# Side-chain recognition between a minibinder and a Daphnia glycosyltransferase

The target was a glycosyltransferase family 92 protein from Daphnia.

Target sequence: METFTLMEAPILDTSTETVDVTVYNCTCGSAAARRGPHQKVIGFSIYGDLSRVDIVQKYLLPLRETIRTIPSIYPDWTVRIHHNMQLDDEYNSSWTIFQNVLEIGSHVDLCNVTETVNNWKMKNDLFAMTWRWLPLLDDMVDTFMSRDSDSLIVVPREQDAVREWLASDEIFHTMKDHPAHCSTSMLGGMWGVKLSDDRPRIVNAFEAIFSTHHKTTYGYDQSLLTDHVWPIAKTSVMAHDSYCCLNSNVSRPFPSKRGEGLLFVGGRNRPEERLRWPCPPMCRPANMTPEWIYC

Starting minibinder sequence: MNDEFVERAAEFLHEFLRMPKEKAKEVLKDFAEDDPEMAEIFLKHGDDPEVQLEFMVRFFQWLGENGYHYYDFYDDDDDDY

Computed backbone of the complex, before any changes:
Amino acid sequence: METFTLMEAPILDTSTETVDVTVYNCTCGSAAARRGPHQKVIGFSIYGDLSRVDIVQKYLLPLRETIRTIPSIYPDWTVRIHHNMQLDDEYNSSWTIFQNVLEIGSHVDLCNVTETVNNWKMKNDLFAMTWRWLPLLDDMVDTFMSRDSDSLIVVPREQDAVREWLASDEIFHTMKDHPAHCSTSMLGGMWGVKLSDDRPRIVNAFEAIFSTHHKTTYGYDQSLLTDHVWPIAKTSVMAHDSYCCLNSNVSRPFPSKRGEGLLFVGGRNRPEERLRWPCPPMCRPANMTPEWIYC
Amino acid sequence: MNDEFVERAAEFLHEFLRMPKEKAKEVLKDFAEDDPEMAEIFLKHGDDPEVQLEFMVRFFQWLGENGYHYYDFYDDDDDDY
């Protein structure tokens, strides 16, 4: 069995090299560690050649807007943005563009994955979409949500679903809001967990994920969730689901009806990515008015 | 009939989900063998949004049950950069 051991964290020491066990126990950096325990964290990954305009437009600009809105949508949550960019001379164009475009508010921590991998002695071949799950190894994090950098937060639909989950006794939260979501147990950027409620099992699952050899193909992160996380998640999950309710007797409709723009949770804000189909009748809330046919 | 279903279903999946047609056709043949009722309904009524929805839900459920990874259908360069 391949695992890595979490070490007990000592107090941060600012003297010489990294004998700070708080940094070893923190999966981000010293700024994140100084926030203290009981953090509520939203994890993002960003990577790739940010000198490309299409990458900036598809991923960085939507991420900027998302992190700007988070204090009003999810007050008291911290955003962790995981990246592997290296500071270079005047020609580290990705880092320069990242800093110039992304306005870092006080609720945002930048997490250098290269440093985390070295400090935790992890494999250096991690699929970038799994970086956003590193907070699950951090014992200062109590509550976590995984999100995609290119998805907008659908307000109030997503916000209300998260609020309902947080008010419940269910440890995990999953969302499915499009027919194509029916093939997957957990979508990589559409789930959350109350980590402090079952930390040993959750940490064991993510240690297994970070110890295996990673592929770098689209959707591999969702295969890891299916294999390592869904077996424990399905024992305590609130599953909001608008199209796939026939697969699960534990799913429930979203608590807010779909807006007129026909956005779906997990969708990119592009004209071609609007939802086009009514929800199956049995997936709709009871006593439906016609305005809920797209639930 | 299955050949006609496969062609029409692949076109539908490409139009609405940008699934590459040739990769979709490979699995749609297997789907039609496992769910010939849905294939027949889609062939007769596939312009009806209710039929389109039922096809998508059954097909994507079937994909998950059969261990397909939908990253096998799409190029990597569209999603994470």

All structures and effects on binding described here came from computational prediction, and none from laboratory measurement.

## The binder's tail and the surface around target Tyr218

Phe16Tyr/Asp79Asn was predicted to bind about as well as the starting design. In binder helix 1, the tyrosine lay against target Arg276 and Trp277 just as the phenylalanine had. In the tail, Asn79 kept the aspartate's contact with target Tyr218, which apparently needed no charge. The starting design remained the parent sequence.

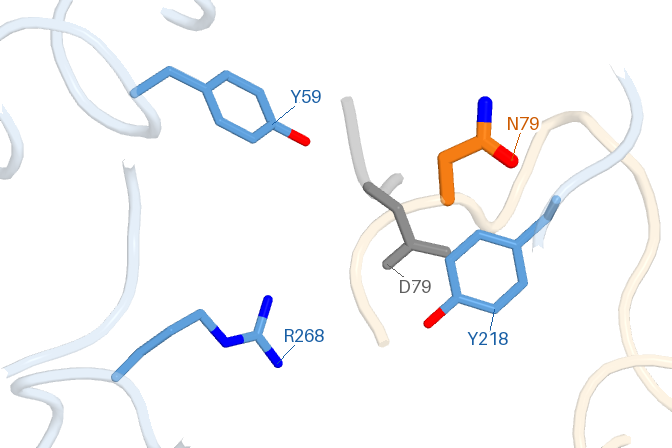
Asp79Asn near target Tyr59, Tyr218 and Arg268, with the old side chain in gray, the new one in orange and target residues in blue. Here and below, any dashes link polar atoms that lie close in one sampled model; the discussion ignores those that don't recur across predictions.

Swapped into the parent sequence, Tyr71Glu/Asp80Pro boosted predicted binding. Binder Tyr71 had rested on target Tyr218 and Gly219. In a shifted pose, the glutamate met target Thr217 and Tyr220, hydrogen-bonded to Ser223 and paired backbone to backbone with Tyr218. Binder Asp80 had only grazed target Tyr59, whereas the proline lay against target Tyr218. Binder Leu17 and Tyr70 also gained contacts with target Ala180. A better-seated tail may explain the gain, though neither replacement was tested alone. Both were carried forward.

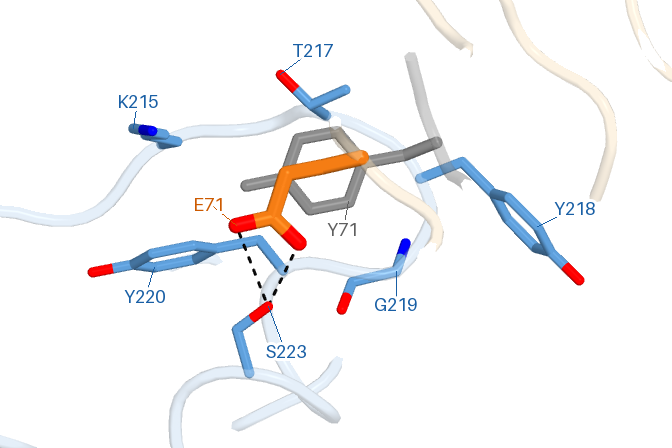
Tyr71Glu beside target Lys215, Thr217, Tyr218, Gly219, Tyr220 and Ser223.

In the Tyr70Trp/Glu71Arg mutant, modelled binding was far weaker than in the parent sequence. The tryptophan touched target His178 and Ala180 but lost the tyrosine's hydrogen bond to the Ala180 backbone. The pose shifted, and the arginine left the target's Tyr218 loop for a salt bridge with target Glu273, close to the like charge of Arg268. Displacement of this binder segment probably contributed to the loss, and the pair was discarded.

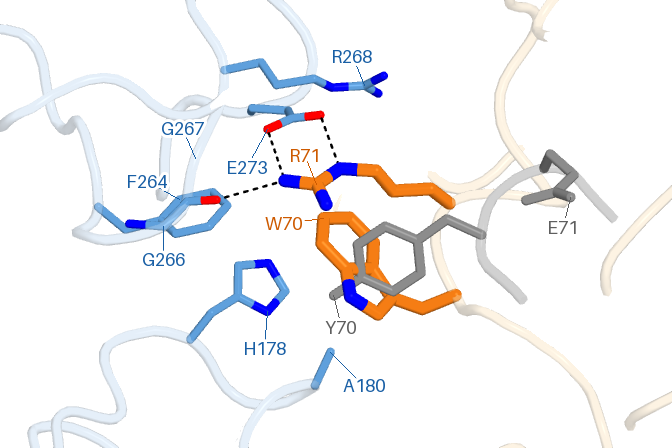
Tyr70Trp/Glu71Arg near target His178, Ala180, Arg268 and Glu273, with the old binder laid onto the new pose.

The modelled complex suggested that Glu71Asp/Tyr81Thr greatly loosened binding relative to the parent sequence. Aspartate, a methylene shorter than glutamate, touched target Tyr218 but lost the hydrogen bonds to that residue and Ser223. As the pose shifted, the binder's last residue moved its backbone hydrogen bond from target Tyr59 to Tyr47, and binder Phe60 parted from target Cys182. Shorter reach at 71 or loss of the ring at 81 could have been responsible. Neither replacement was kept.

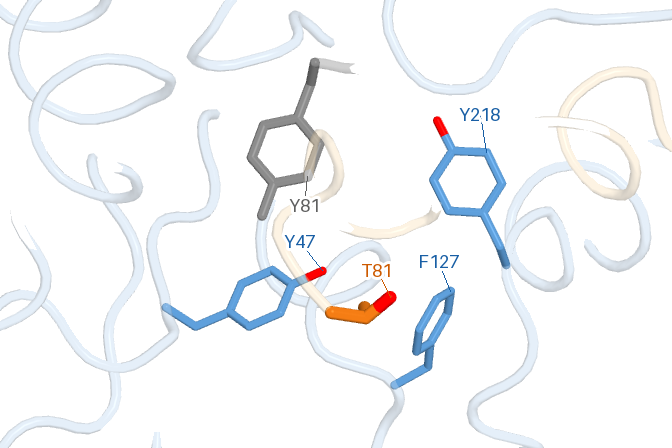
Tyr81Thr near target Tyr47, Phe127 and Tyr218, with the old binder laid onto the new pose.

## Binder helix 4 and the tail beyond it

Against the parent sequence, Gln61Tyr/Pro80Trp was equivalent in predicted binding. Binder Gln61 had touched target Asn247; the tyrosine spread over target Cys182, Cys244, Leu246 and Asn247 and hydrogen-bonded to the backbone there. The tryptophan stayed on target Tyr218, and its backbone bonded to target Arg268. Losses elsewhere, including the bond from binder Tyr70 to target Ala180, may have offset these gains. The parent sequence stood.

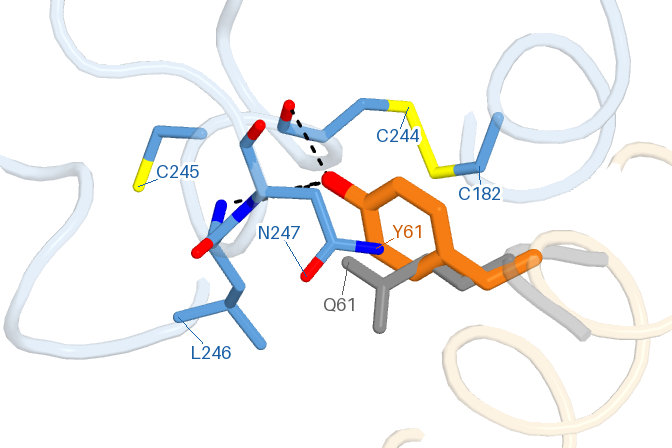
Gln61Tyr among target Cys182, Cys244, Leu246 and Asn247.

Introduced into the parent sequence, Pro49Ser/Tyr74Gln impaired computed binding and was dropped. Binder position 49 remained at the fringe of target Trp277, and the glutamine touched target Tyr218 as the tyrosine had. Binder Leu17, Gln52 and Tyr70 lost contacts, but the preceding mutant had lost the same ones without a net cost, so the contacts did not readily explain this result.

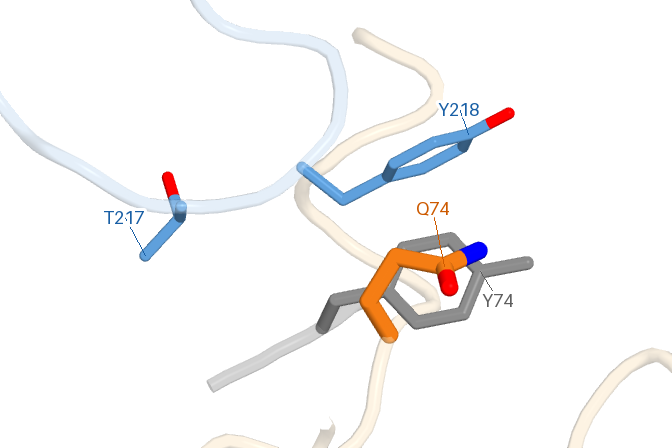
Tyr74Gln beside target Thr217 and Tyr218.

In the Gln61Phe/Pro80Leu mutant, binding was predicted to be about as strong as in the parent sequence. Phenylalanine covered the same target patch as tyrosine had, without the hydrogen bonds. Leucine kept the contact with target Tyr218 and added a backbone bond to target Arg268, while binder Tyr70 lost its hold on target Ala180 and Tyr218. Larger side chains at 61 and 80 again brought no net benefit and were not adopted.

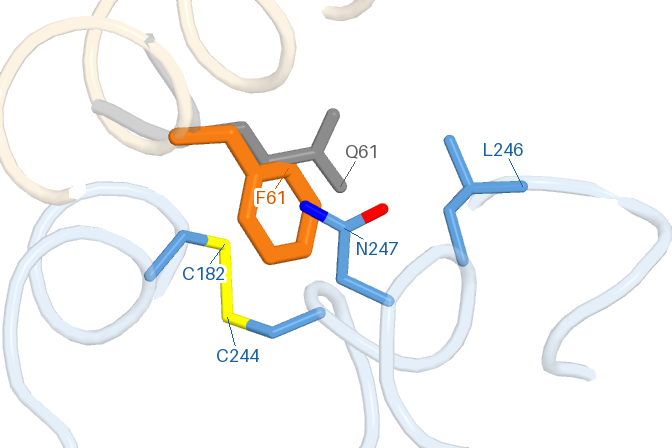
Gln61Phe among target Cys182, Cys244, Leu246 and Asn247.

The modelled complex indicated that Leu53Val tightened binding compared with the parent sequence. In helix 4, the leucine had touched target Tyr243, Trp277 and Pro280. Valine kept only the aromatic partners, while binder Val57, a turn farther along, gained contact with target Cys182. The smaller side chain may have let the helix settle more favorably. This replacement, whose benefit was its own, joined the parent sequence.

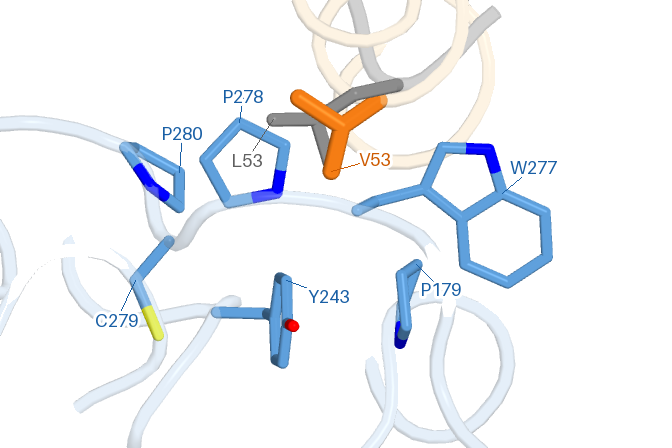
Leu53Val near target Pro179, Tyr243, Trp277 and Pro280.

## Binder position 69 and the chain ends

Asn2Ser/His69Lys, set against the new parent sequence, came out about equal in predicted affinity. Binder position 2 had no lasting target contact in either form. In the loop after helix 4, lysine stayed against target Ser223 but exchanged the histidine's hydrogen bond to it for a salt bridge with target Asp227, apparently an even trade. Neither replacement was retained.

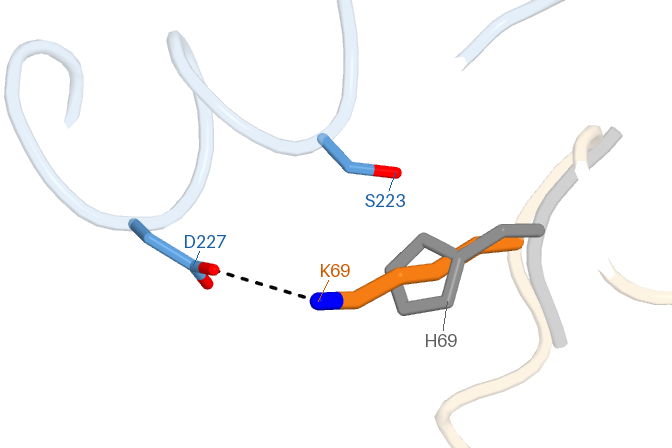
His69Lys beside target Ser223 and Asp227.

Placed in the parent sequence, Asp79Gly/Tyr81Phe strengthened predicted binding. Binder Tyr81 had leaned on target Tyr47. The phenylalanine instead lodged among target His178, Ala180, His181, Phe264 and Glu273, with its backbone bonded to Arg268. Glycine gave up the aspartate's salt bridge with target Lys58 and hydrogen bond to Tyr59, but binder Asp78 now paired with target Lys58 and Arg268. Glycine's flexibility may have helped the tail turn, and a ring without a hydroxyl is easier to bury, but these contributions were not separated. Both replacements were carried forward.

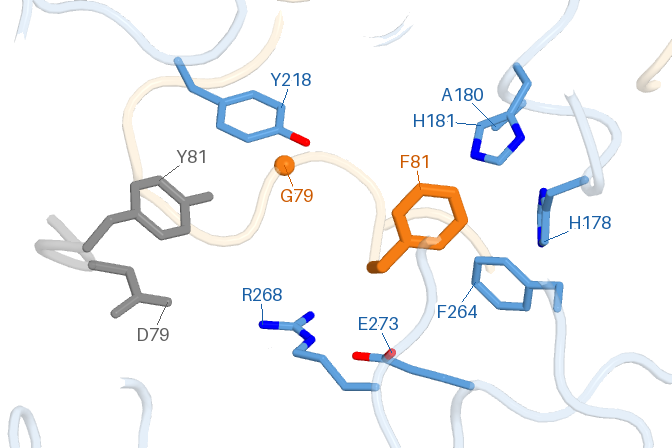
Asp79Gly/Tyr81Phe near target His178, His181, Tyr218, Phe264 and Arg268, with the old binder laid onto the new pose.

With His69Lys alone, the computed bond with the target was about as strong as in the updated parent sequence. A salt bridge with target Asp227 again replaced the hydrogen bond to target Ser223. Exposed ion pairs often yield little because both charges must shed water, which may have applied here. Histidine stayed.

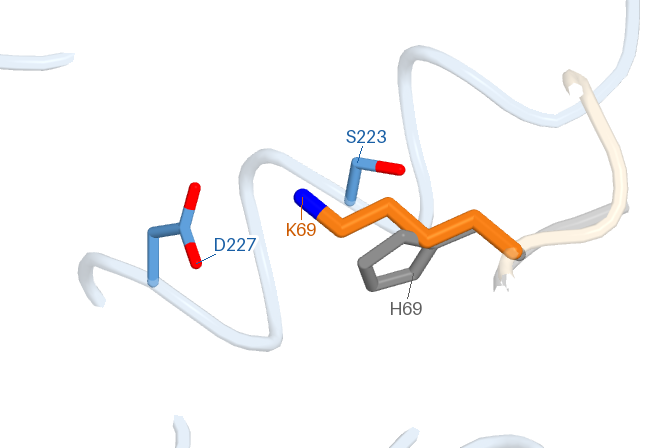
The single His69Lys replacement with target Ser223 and Asp227.

## The binder's helical face and adjoining loop

Modelling suggested that Phe16Ile/Met56Leu left binding essentially unchanged from the parent sequence. Isoleucine lost the ring's contact with target Arg276 but still reached target Trp277, and leucine matched the methionine's contacts with target Pro179 and Trp277. This patch seemed to accept nonpolar side chains of different shapes. The parent sequence was kept.

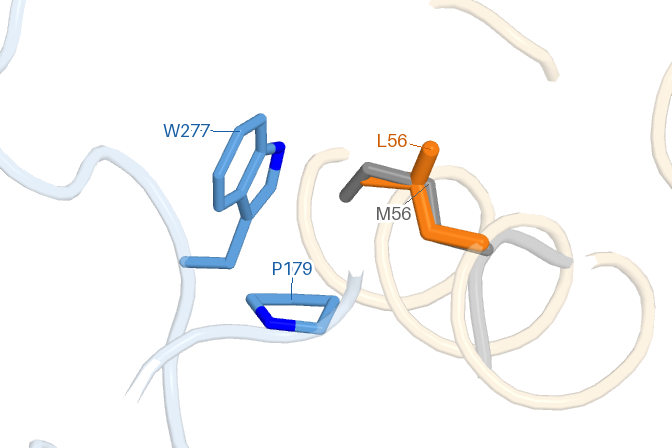
Met56Leu against target Pro179 and Trp277.

Phe60Arg/His69Ala, versus the parent sequence, was far weaker in predicted binding. Binder Phe60 had covered target Ala180, Cys182 and Ser183. Arginine kept these neighbors and even added hydrogen bonds, but probably paid a price for bringing charge to a surface suited to a nonpolar ring. Alanine could not keep the histidine's bond to target Ser223, and binder Asp78 lost its salt bridges. The damage could not be assigned to either replacement alone, and both were rejected.

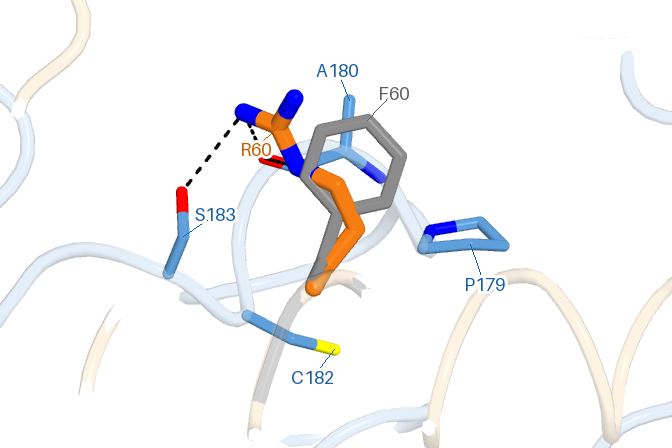
Phe60Arg against target Pro179, Ala180, Cys182 and Ser183.

Swapped into the parent sequence, Gln61Phe/Tyr70Ile did not appreciably alter modelled binding and was not kept. Binder position 61 exchanged target Leu246 for Cys182, Cys244 and Asn247. Isoleucine only brushed target Ala180 and Ser183, giving up the tyrosine's hydrogen bond and its contact with target Tyr218. Either the effects cancelled, or binder Tyr70 mattered less than its contacts implied.

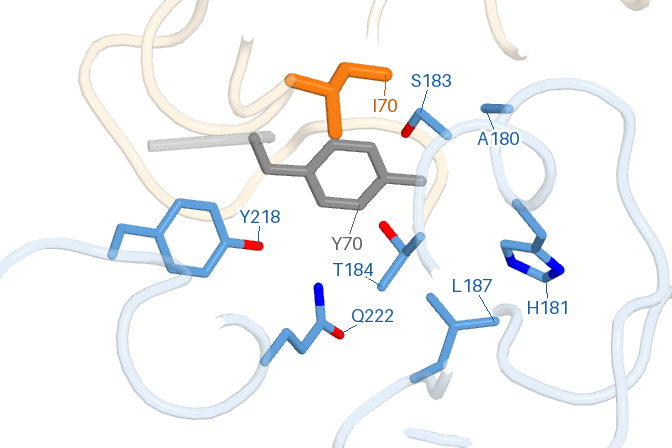
Tyr70Ile near target Ala180, Ser183 and Tyr218.

In the Phe16Val mutant, expected affinity was about that of the parent sequence, which was retained. Like isoleucine, valine lost contact with target Arg276 and kept target Trp277. An aromatic ring at this helix 1 position therefore appeared dispensable.

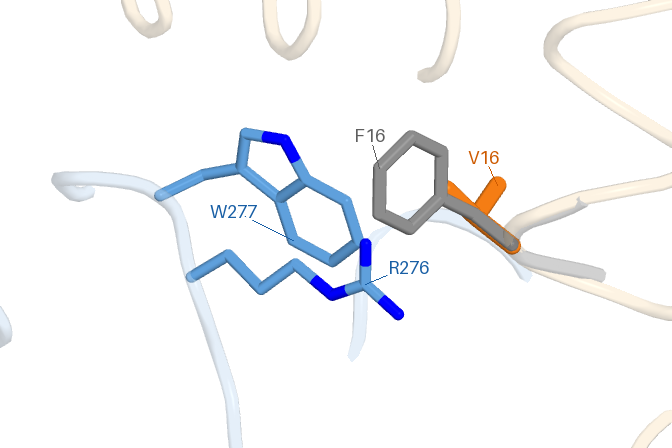
Phe16Val beside target Arg276 and Trp277.

The modelled complex suggested that Glu71Lys made little difference to binding relative to the parent sequence. Glutamate had formed a salt bridge with target Lys215 and hydrogen bonds with target Tyr218, Tyr220 and Ser223. Lysine instead lay along target Tyr218 and Gly219 and bonded to Gln222. Negative charge at 71 thus seemed inessential, at least with binder Phe81 present, which cautioned against blaming the earlier arginine mutant's loss on charge alone. Glutamate stayed.

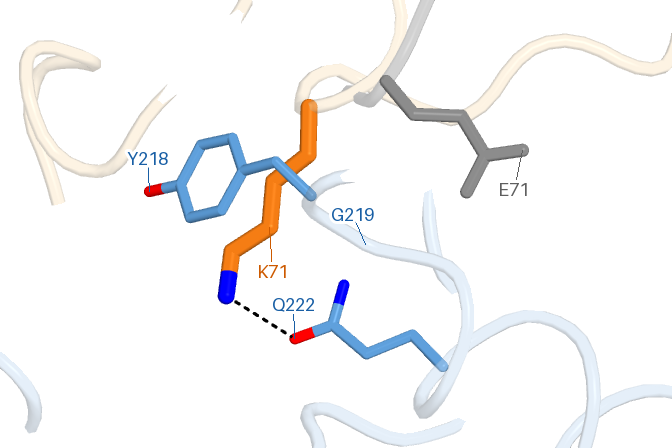
Glu71Lys near target Tyr218, Gly219 and Gln222, with the old binder laid onto the new pose.

## The interface as a whole

The best design carried Leu53Val/Tyr71Glu/Asp79Gly/Asp80Pro/Tyr81Phe. It was predicted to bind far better than the starting design, through a confidently modelled interface.

Final sequence: MNDEFVERAAEFLHEFLRMPKEKAKEVLKDFAEDDPEMAEIFLKHGDDPEVQVEFMVRFFQWLGENGYHYEDFYDDDDGPF

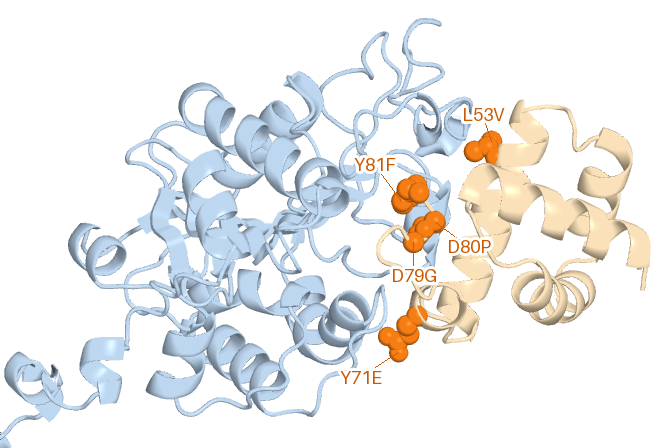
The final complex, with the target in pale blue, the binder in pale orange and side chains that differ from the start as orange spheres.

The predictions favored a nonpolar helical face, with binder Phe12, Phe16, Val53 and Met56 around target Trp277, and binder Val57 and Phe60 at target Cys182. Valine was preferred to leucine at 53, whereas 16 and 56 accepted other hydrophobic residues. In the tail, they favored a long polar side chain at 71, glutamate or lysine, along the target's Tyr218 loop. They also favored a Gly79, Pro80, Phe81 ending, which set the terminal ring by target His181 and Phe264 and left binder Asp78 paired with target Lys58 and Arg268.

Mutants with rings at binder position 61 or lysine at 69 made new contacts without a predicted gain. The changes to avoid, each judged only as a pair, were Phe60Arg/His69Ala, Tyr70Trp/Glu71Arg, Glu71Asp/Tyr81Thr and, less severely, Pro49Ser/Tyr74Gln.